We start with a nanobody that sits against a bacterial monooxygenase, its CDR2 on a helical stretch and its CDR3 reaching across helices and a neighbouring strand.

The target sequence is: MSSHPAHLTVIARFKARPGKEAIVRRELTALVAPTRAEKGCLNYDLHVSTDDPAAFLFHENWESEADLERHLQSAHVQAWRERSCELLAEPGEITRWWQTG

The starting design is: QWQLVESGGGLVQAGGSLRLSCTASGFTISSYSVGWYRQTAGNEREWVAFITRSGETDYADSVKGRFTISRDNAKNTVYLQMNSLKPEDTAVYYCAARDWKRYYDIHWGQGTPVTVSS

The two are predicted to dock like this:
Amino acid sequence: MSSHPAHLTVIARFKARPGKEAIVRRELTALVAPTRAEKGCLNYDLHVSTDDPAAFLFHENWESEADLERHLQSAHVQAWRERSCELLAEPGEITRWWQTG
Amino acid sequence: QWQLVESGGGLVQAGGSLRLSCTASGFTISSYSVGWYRQTAGNEREWVAFITRSGETDYADSVKGRFTISRDNAKNTVYLQMNSLKPEDTAVYYCAARDWKRYYDIHWGQGTPVTVSS
Repeated sequence: MSSHPAHLTVIARFKARPGKEAIVRRELTALVAPTRAEKGCLNYDLHVSTDDPAAFLFHENWESEADLERHLQSAHVQAWRERSCELLAEPGEITRWWQTG
Repeated sequence: QWQLVESGGGLVQAGGSLRLSCTASGFTISSYSVGWYRQTAGNEREWVAFITRSGETDYADSVKGRFTISRDNAKNTVYLQMNSLKPEDTAVYYCAARDWKRYYDIHWGQGTPVTVSS
């Protein structure tokens, strides 16, 4: 029996380099539709920080770790990964969570 | 430091079997999602299989039903059992562990070559 909920929550954070905020927003927005069409994607929601216009966040839920792993190997994510190194101030960061309340 | 070391590659007849091993040193392999990838000359690395931290597995269509990924946490090792091998399975096989705190960080082994002869 699994010791965790039915789905996995992911928070992905990105910080644009100065002057790259609009480009990063455009590139991250382009991930939304293809990701929402993937098997096991329950939501995939892009946010911008209220305090820092260069800070972006995806709030995501996936049916399983396997669905998330498949997403990370997808063509649209790989294409973003390749472009992101010149656009981001630091490597993107993801964290995984179980809902407890 | 962190190392992944693949072993078990070699020359094998078509229809045969090999078991590849990926042993971690310097970290606990079960804390990571681990995948096997393969690469032929002039091509990009192709994903073959993965096993998640919770033990969920998946396979590329080209190997499904023939290959099995598994983990032995006591030995800090992930295996790829490759059965019913075909000449098109010839490649250098790499294991890789995904560092989930850094979106793009994948820790790669150095690879183990597999040759499947007709």

All structures and binding outcomes here come from computation, not measurement. Numbering runs sequentially along each chain, without an antibody scheme.

In CDR2, F50, T52, R53, S54 and E56 gather around target E65, A66 and E69, while D58 pairs with target R70. In CDR3, R98 pairs with target E69, and W100, Y103 and Y104 cover a surface that includes target F14, L72 and W80. Each trial modifies the best design so far and is compared with it.

We begin with Y to G at position 104. This tyrosine hydrogen-bonds to target W80 and S84 and leans on R81. With the substitution, predicted binding holds about steady, so we keep the starting design. Glycine makes no lasting contact, which suggests that the tyrosine adds little net benefit here.

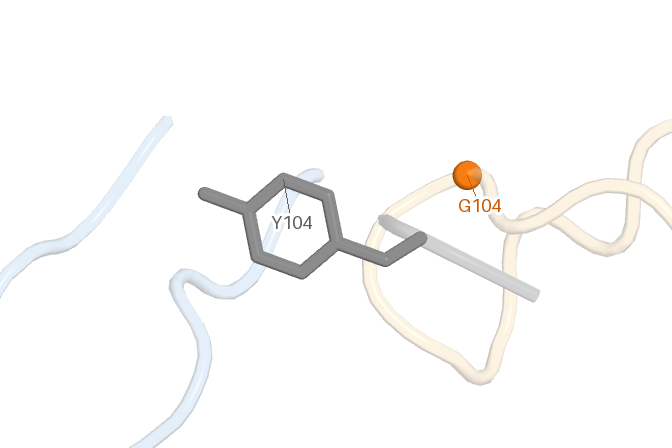
Y to G at position 104, with the old binder overlaid on the new pose, the old side chain gray and the new residue orange; target residues, otherwise blue, are too distant to draw. These views use one predicted model apiece and draw its polar contacts as dashes; the text goes by what most predictions agree on, which may be fewer bonds.

Next is W to E at position 100, where tryptophan rests against target L68, L72 and R96. As modeled, this appears to enhance binding, and we carry it forward. E100 makes a backbone hydrogen bond to target R96, and binder Y104 shifts from target S84 onto L72, V77 and W80. A negative side chain plausibly suits the positive R96 nearby.

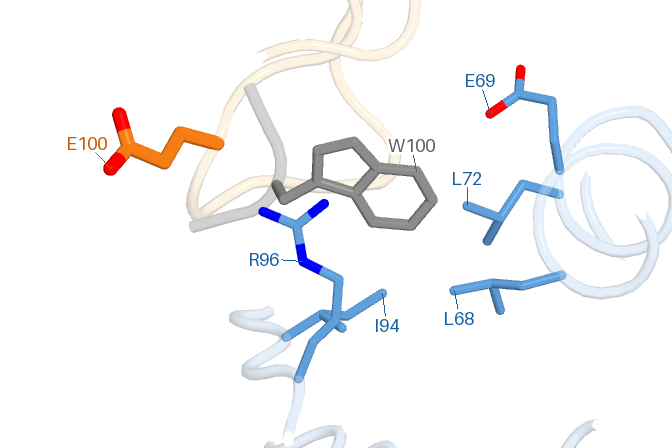
W to E at position 100, with target L68, L72 and R96.

Now take T to S at position 52 with D to P at position 58. The threonine touches target E65 and A66, hydrogen-bonding to the former, and the aspartate forms a salt bridge with target R70. The pair is predicted to weaken binding greatly, leaving no reliable placement. Proline removes a charge and may distort the backbone, but we cannot separate its effect from serine's.

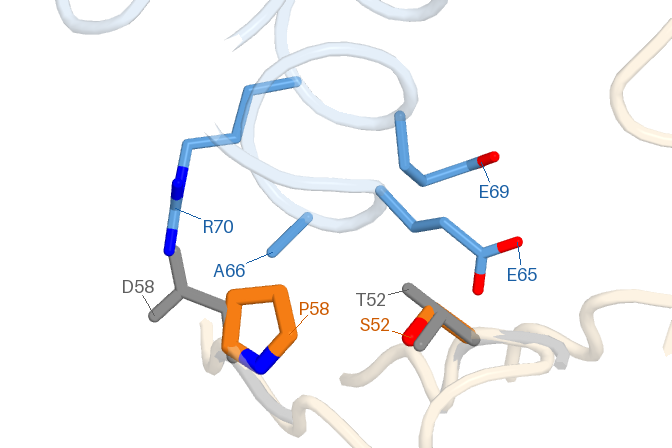
T to S at position 52 and D to P at position 58, overlaid on the earlier pose, with target E65, A66 and R70.

We turn to Y to R at position 104, whose ring now lies against target F14, L72, V77, W80 and R81. This variant is computed to be strongly affinity-lowering, and its pose is uncertain. A positive charge probably fits poorly among hydrophobic residues and beside another arginine.

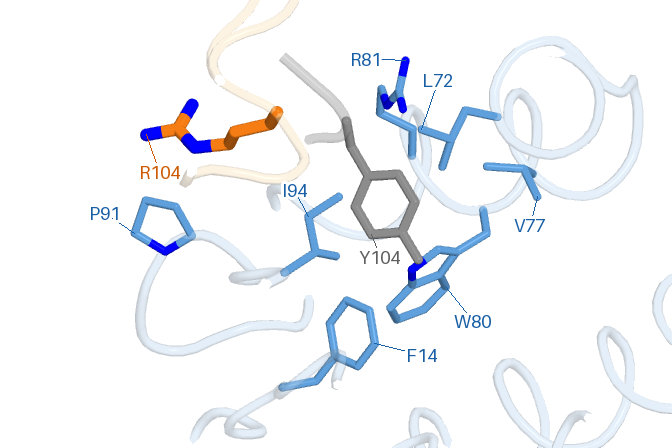
Y to R at position 104, with target F14, W80 and R81.

The next trial combines E to S at position 56 with E to W at position 100. E56 hydrogen-bonds to the backbone of target E65 and A66, and E100 has its backbone bond to target R96. With both substitutions, predicted binding weakens sharply and no clear pose emerges. The starting design accommodates W100, so suspicion falls on serine being too short to replace E56, though it is not tested alone.

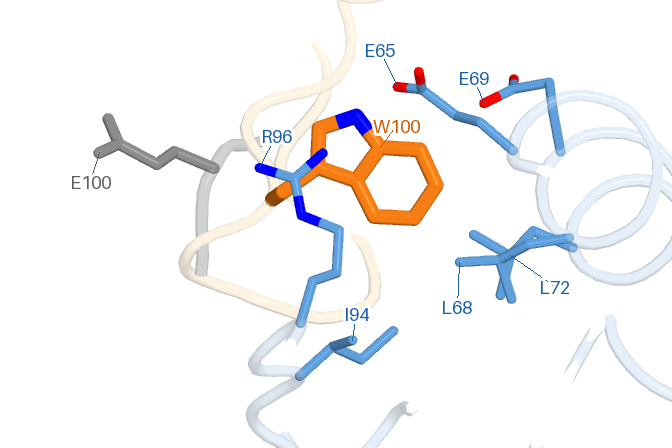
E to W at position 100, with target L68, L72 and R96.

Consider R to G at position 53 with R to E at position 102. R53 makes a salt bridge and a backbone hydrogen bond with target E65, while R102 rests on target P91. In the model, this appears to impair binding severely, and the contacts cannot be trusted. Losing the bridge could explain it, as could bringing a negative charge near target E93.

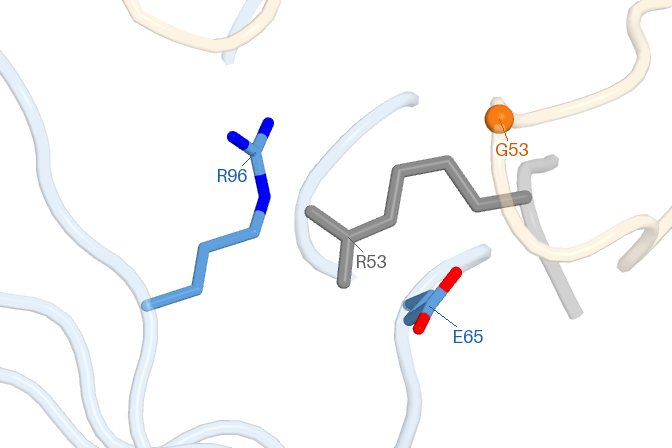
R to G at position 53, with target E65 and R96.

Then come Y to H at position 32, in CDR1, and D to G at position 105, in CDR3. The tyrosine has no persistent target contact, and the aspartate only grazes target R81. Together they are predicted to strengthen binding, and both join the best design so far. Neither new residue holds onto the target. Binder Y103 gains contact with target V77, while binder R102 and Y104 lose their packing on target P91 and L72, respectively. These contacts do not readily explain the gain.

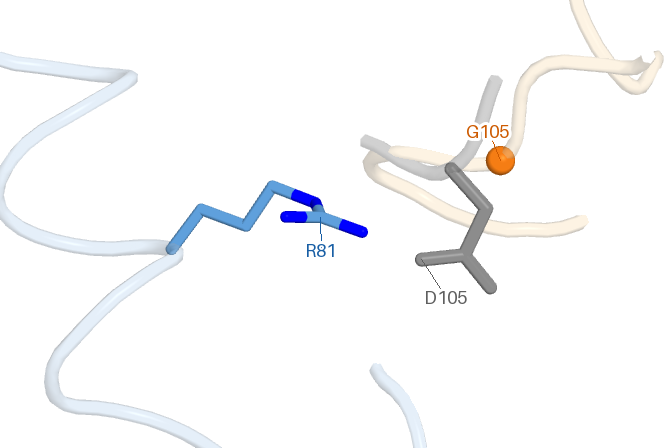
D to G at position 105, with target R81.

Now we try F to D at position 50 with R to Q at position 102. The phenylalanine covers target A66, E69 and R70, and the arginine currently pairs with target E93. The prediction marks this variant as strongly affinity-lowering, with no dependable pose. Aspartate would replace a ring with a charge that repels target E69, and glutamine gives up a salt bridge; either may matter.

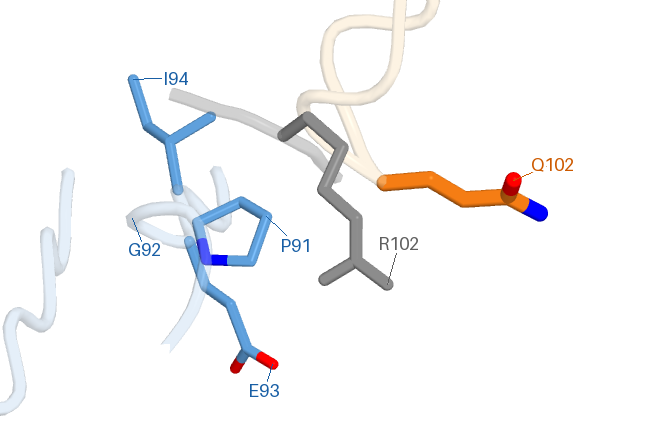
R to Q at position 102, overlaid on the earlier pose, with target P91 and E93.

What about F to M at position 50 alone, replacing that same ring over target A66, E69 and R70? With methionine, predicted binding falls steeply, and the nanobody has no convincing placement. Hydrophobicity alone seems insufficient: a flexible chain may not cover the helix as a flat ring does.

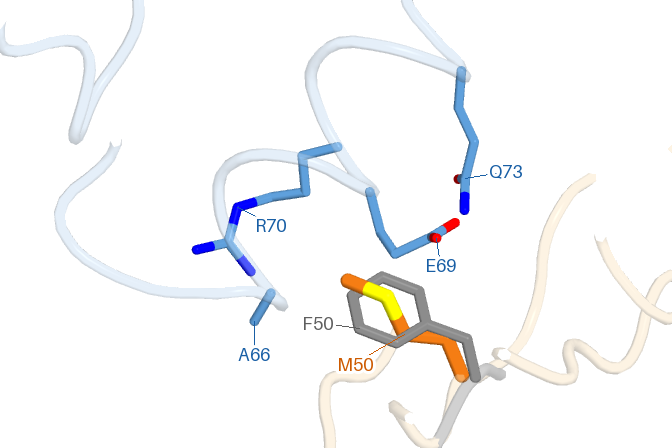
F to M at position 50, with target A66, E69 and R70.

Next, T to S at position 52 accompanies R to L at position 98. T52 sits against target E65 and A66; R98 pairs with target E69 and touches L72. The modeled combination appears to impair binding greatly, leaving the pose unresolved. Leucine cannot keep the salt bridge, and serine lacks threonine's methyl group, so both are plausible contributors.

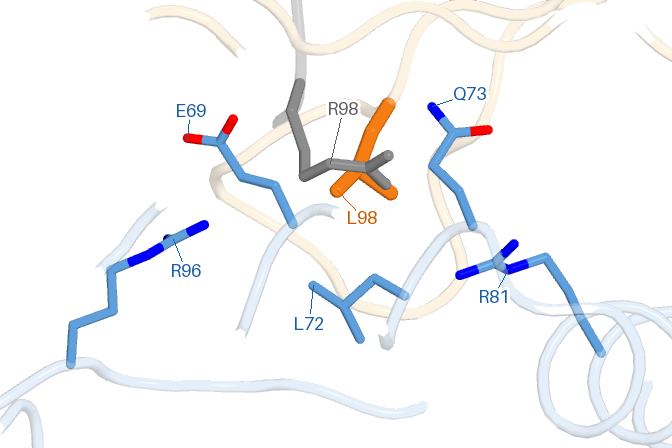
R to L at position 98, with target E69 and L72.

We move to E to W at position 56 with K to N at position 101. The glutamate hydrogen-bonds to the backbone of target E65 and A66, and the lysine bonds backbone to backbone with target I94. Binding is predicted to weaken greatly, without a credible pose. Asparagine could in principle keep a backbone bond, whereas bulky tryptophan cannot accept hydrogen bonds as glutamate does. That points tentatively to position 56.

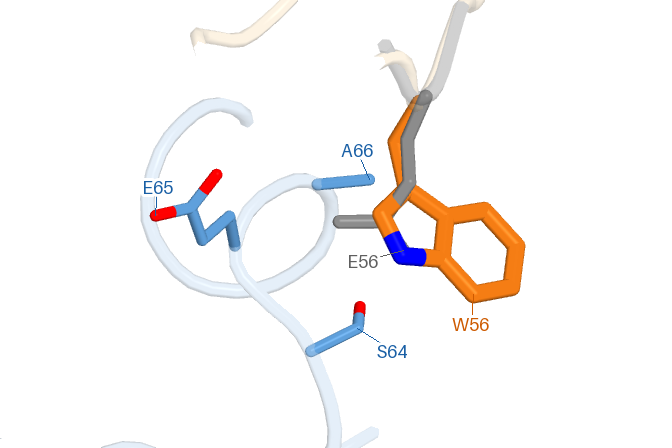
E to W at position 56, overlaid on the earlier pose, with target S64, E65 and A66.

Another trial pairs R to Y at position 98 with Y to R at position 104. R98 contacts target E69 and L72, and Y104 by now leans only on target R81. This variant is computed to be strongly affinity-lowering and cannot be placed reliably. It sacrifices a salt bridge and repeats a substitution that fares badly alone, so both may contribute.

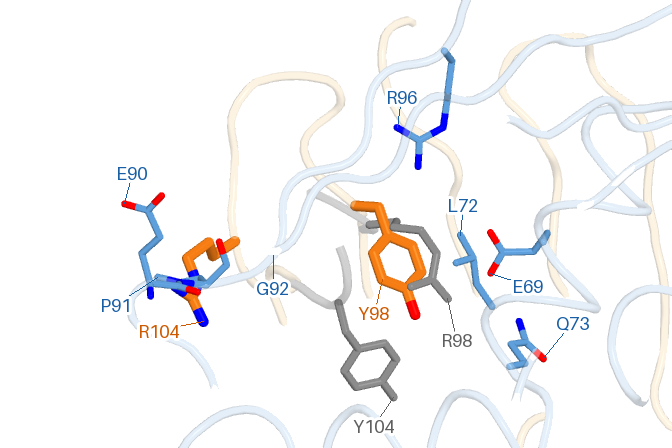
R to Y at position 98 and Y to R at position 104, overlaid on the earlier pose, with target E69, L72 and P91.

Now take K to R at position 101 with Y to G at position 104. The lysine has its backbone bond to target I94, and the tyrosine touches target R81. With this pair, predicted binding improves greatly, and we keep both. R101 preserves the backbone bond, while G104 and its neighbour Y103 each make one to target R81. Binder Y37 gains a hydrogen bond to target Q73, and binder R102 returns to target P91, although Y103 leaves target L72. Glycine may let the loop settle closer, but it is neutral alone in the starting design, so neither substitution can take sole credit.

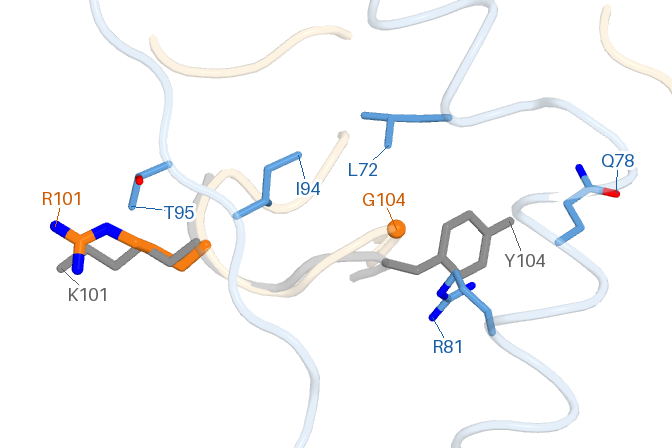
K to R at position 101 and Y to G at position 104, with target R81 and I94.

Back in CDR2, we try T to N at position 52, where threonine nestles against target E65 and A66. As modeled, this appears to impair binding severely. Asparagine hydrogen-bonds to target E65 but loses A66. Binder F50 also loses target R70, and binder R53 loses its backbone bond and packing with target E65. The new bond apparently cannot repay the disturbance to its neighbours.

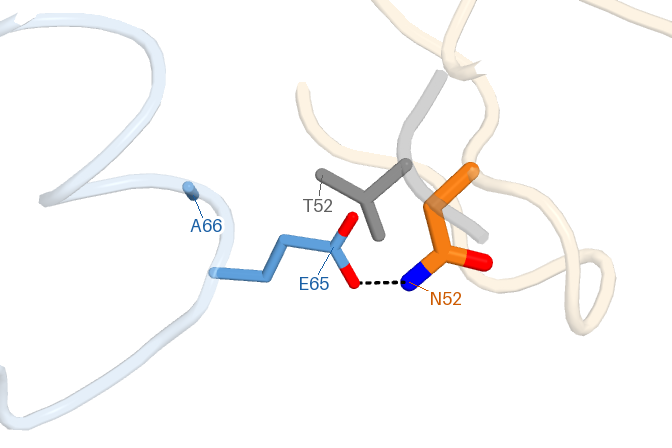
T to N at position 52, with target E65 and A66.

Then comes Y to M at position 103. This tyrosine lies among target A12, F14, V77, W80, R81, G92 and I94. The substitution is predicted to weaken binding greatly. Methionine keeps the backbone bond to target G92 but packs only against F14 and L72, and binder Y37 and R53 lose contacts too. The broad ring seems necessary to fill this pocket and steady the wider interface.

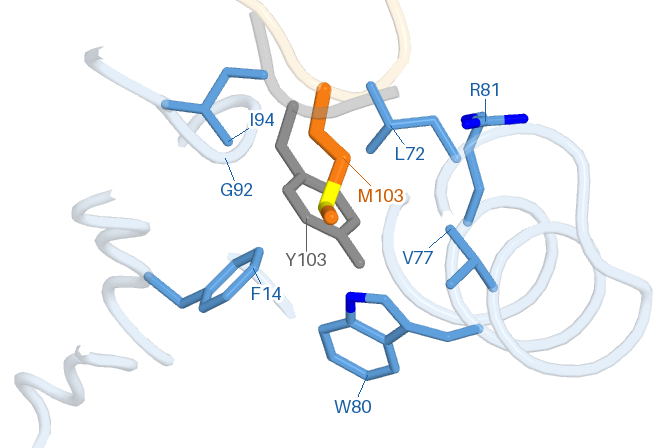
Y to M at position 103, with target F14, L72, W80 and I94.

Consider F to Y at position 50 with G to A at position 105. F50 covers target A66, E69 and R70, while G105 just brushes target R81. The variant is computed to be strongly affinity-lowering, with no settled pose. The added hydroxyl may crowd the helix, or alanine may restrict the loop; this trial cannot tell us which.

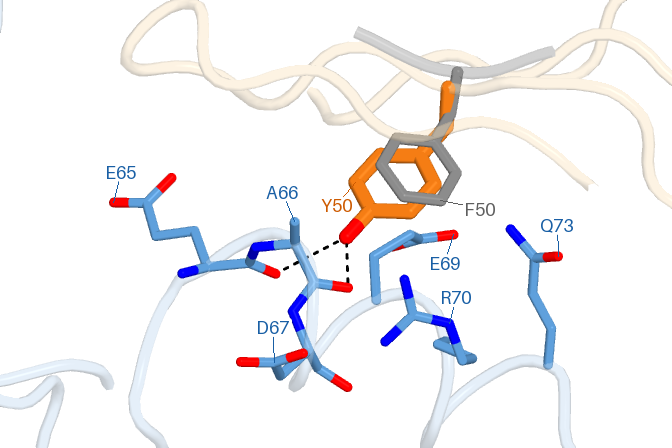
F to Y at position 50, with target A66, E69 and R70.

The best design overall therefore carries Y to H at position 32, W to E at position 100, K to R at position 101, Y to G at position 104 and D to G at position 105. It is predicted to bind far better than the start, with a confidently modeled interface.

Its sequence is: QWQLVESGGGLVQAGGSLRLSCTASGFTISSHSVGWYRQTAGNEREWVAFITRSGETDYADSVKGRFTISRDNAKNTVYLQMNSLKPEDTAVYYCAARDERRYGGIHWGQGTPVTVSS

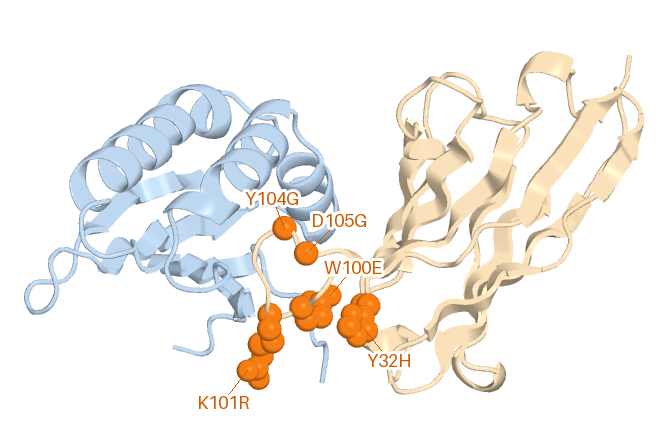
The final complex, with the target pale blue, the binder pale orange and side chains that differ from the start as orange spheres.

So what does this target want? The predictions favor two aromatic anchors on the binder: phenylalanine at 50 against the helix, and tyrosine at 103 in the pocket around target F14 and W80. Near target E65, they favor a compact threonine at 52, alongside hydrogen bonds from binder R53, S54 and E56. The preferred design also matches charges, pairing binder D58, R98 and E100 with target R70, E69 and R96, respectively. Its CDR3 backbone bonds to target I94, G92 and R81, with arginine at 101 and glycines at 104 and 105 favored in combination. The predictions argue against methionine at either anchor, asparagine at 52 and arginine at 104, and, less certainly, against giving up the salt bridges or the glutamate at 56.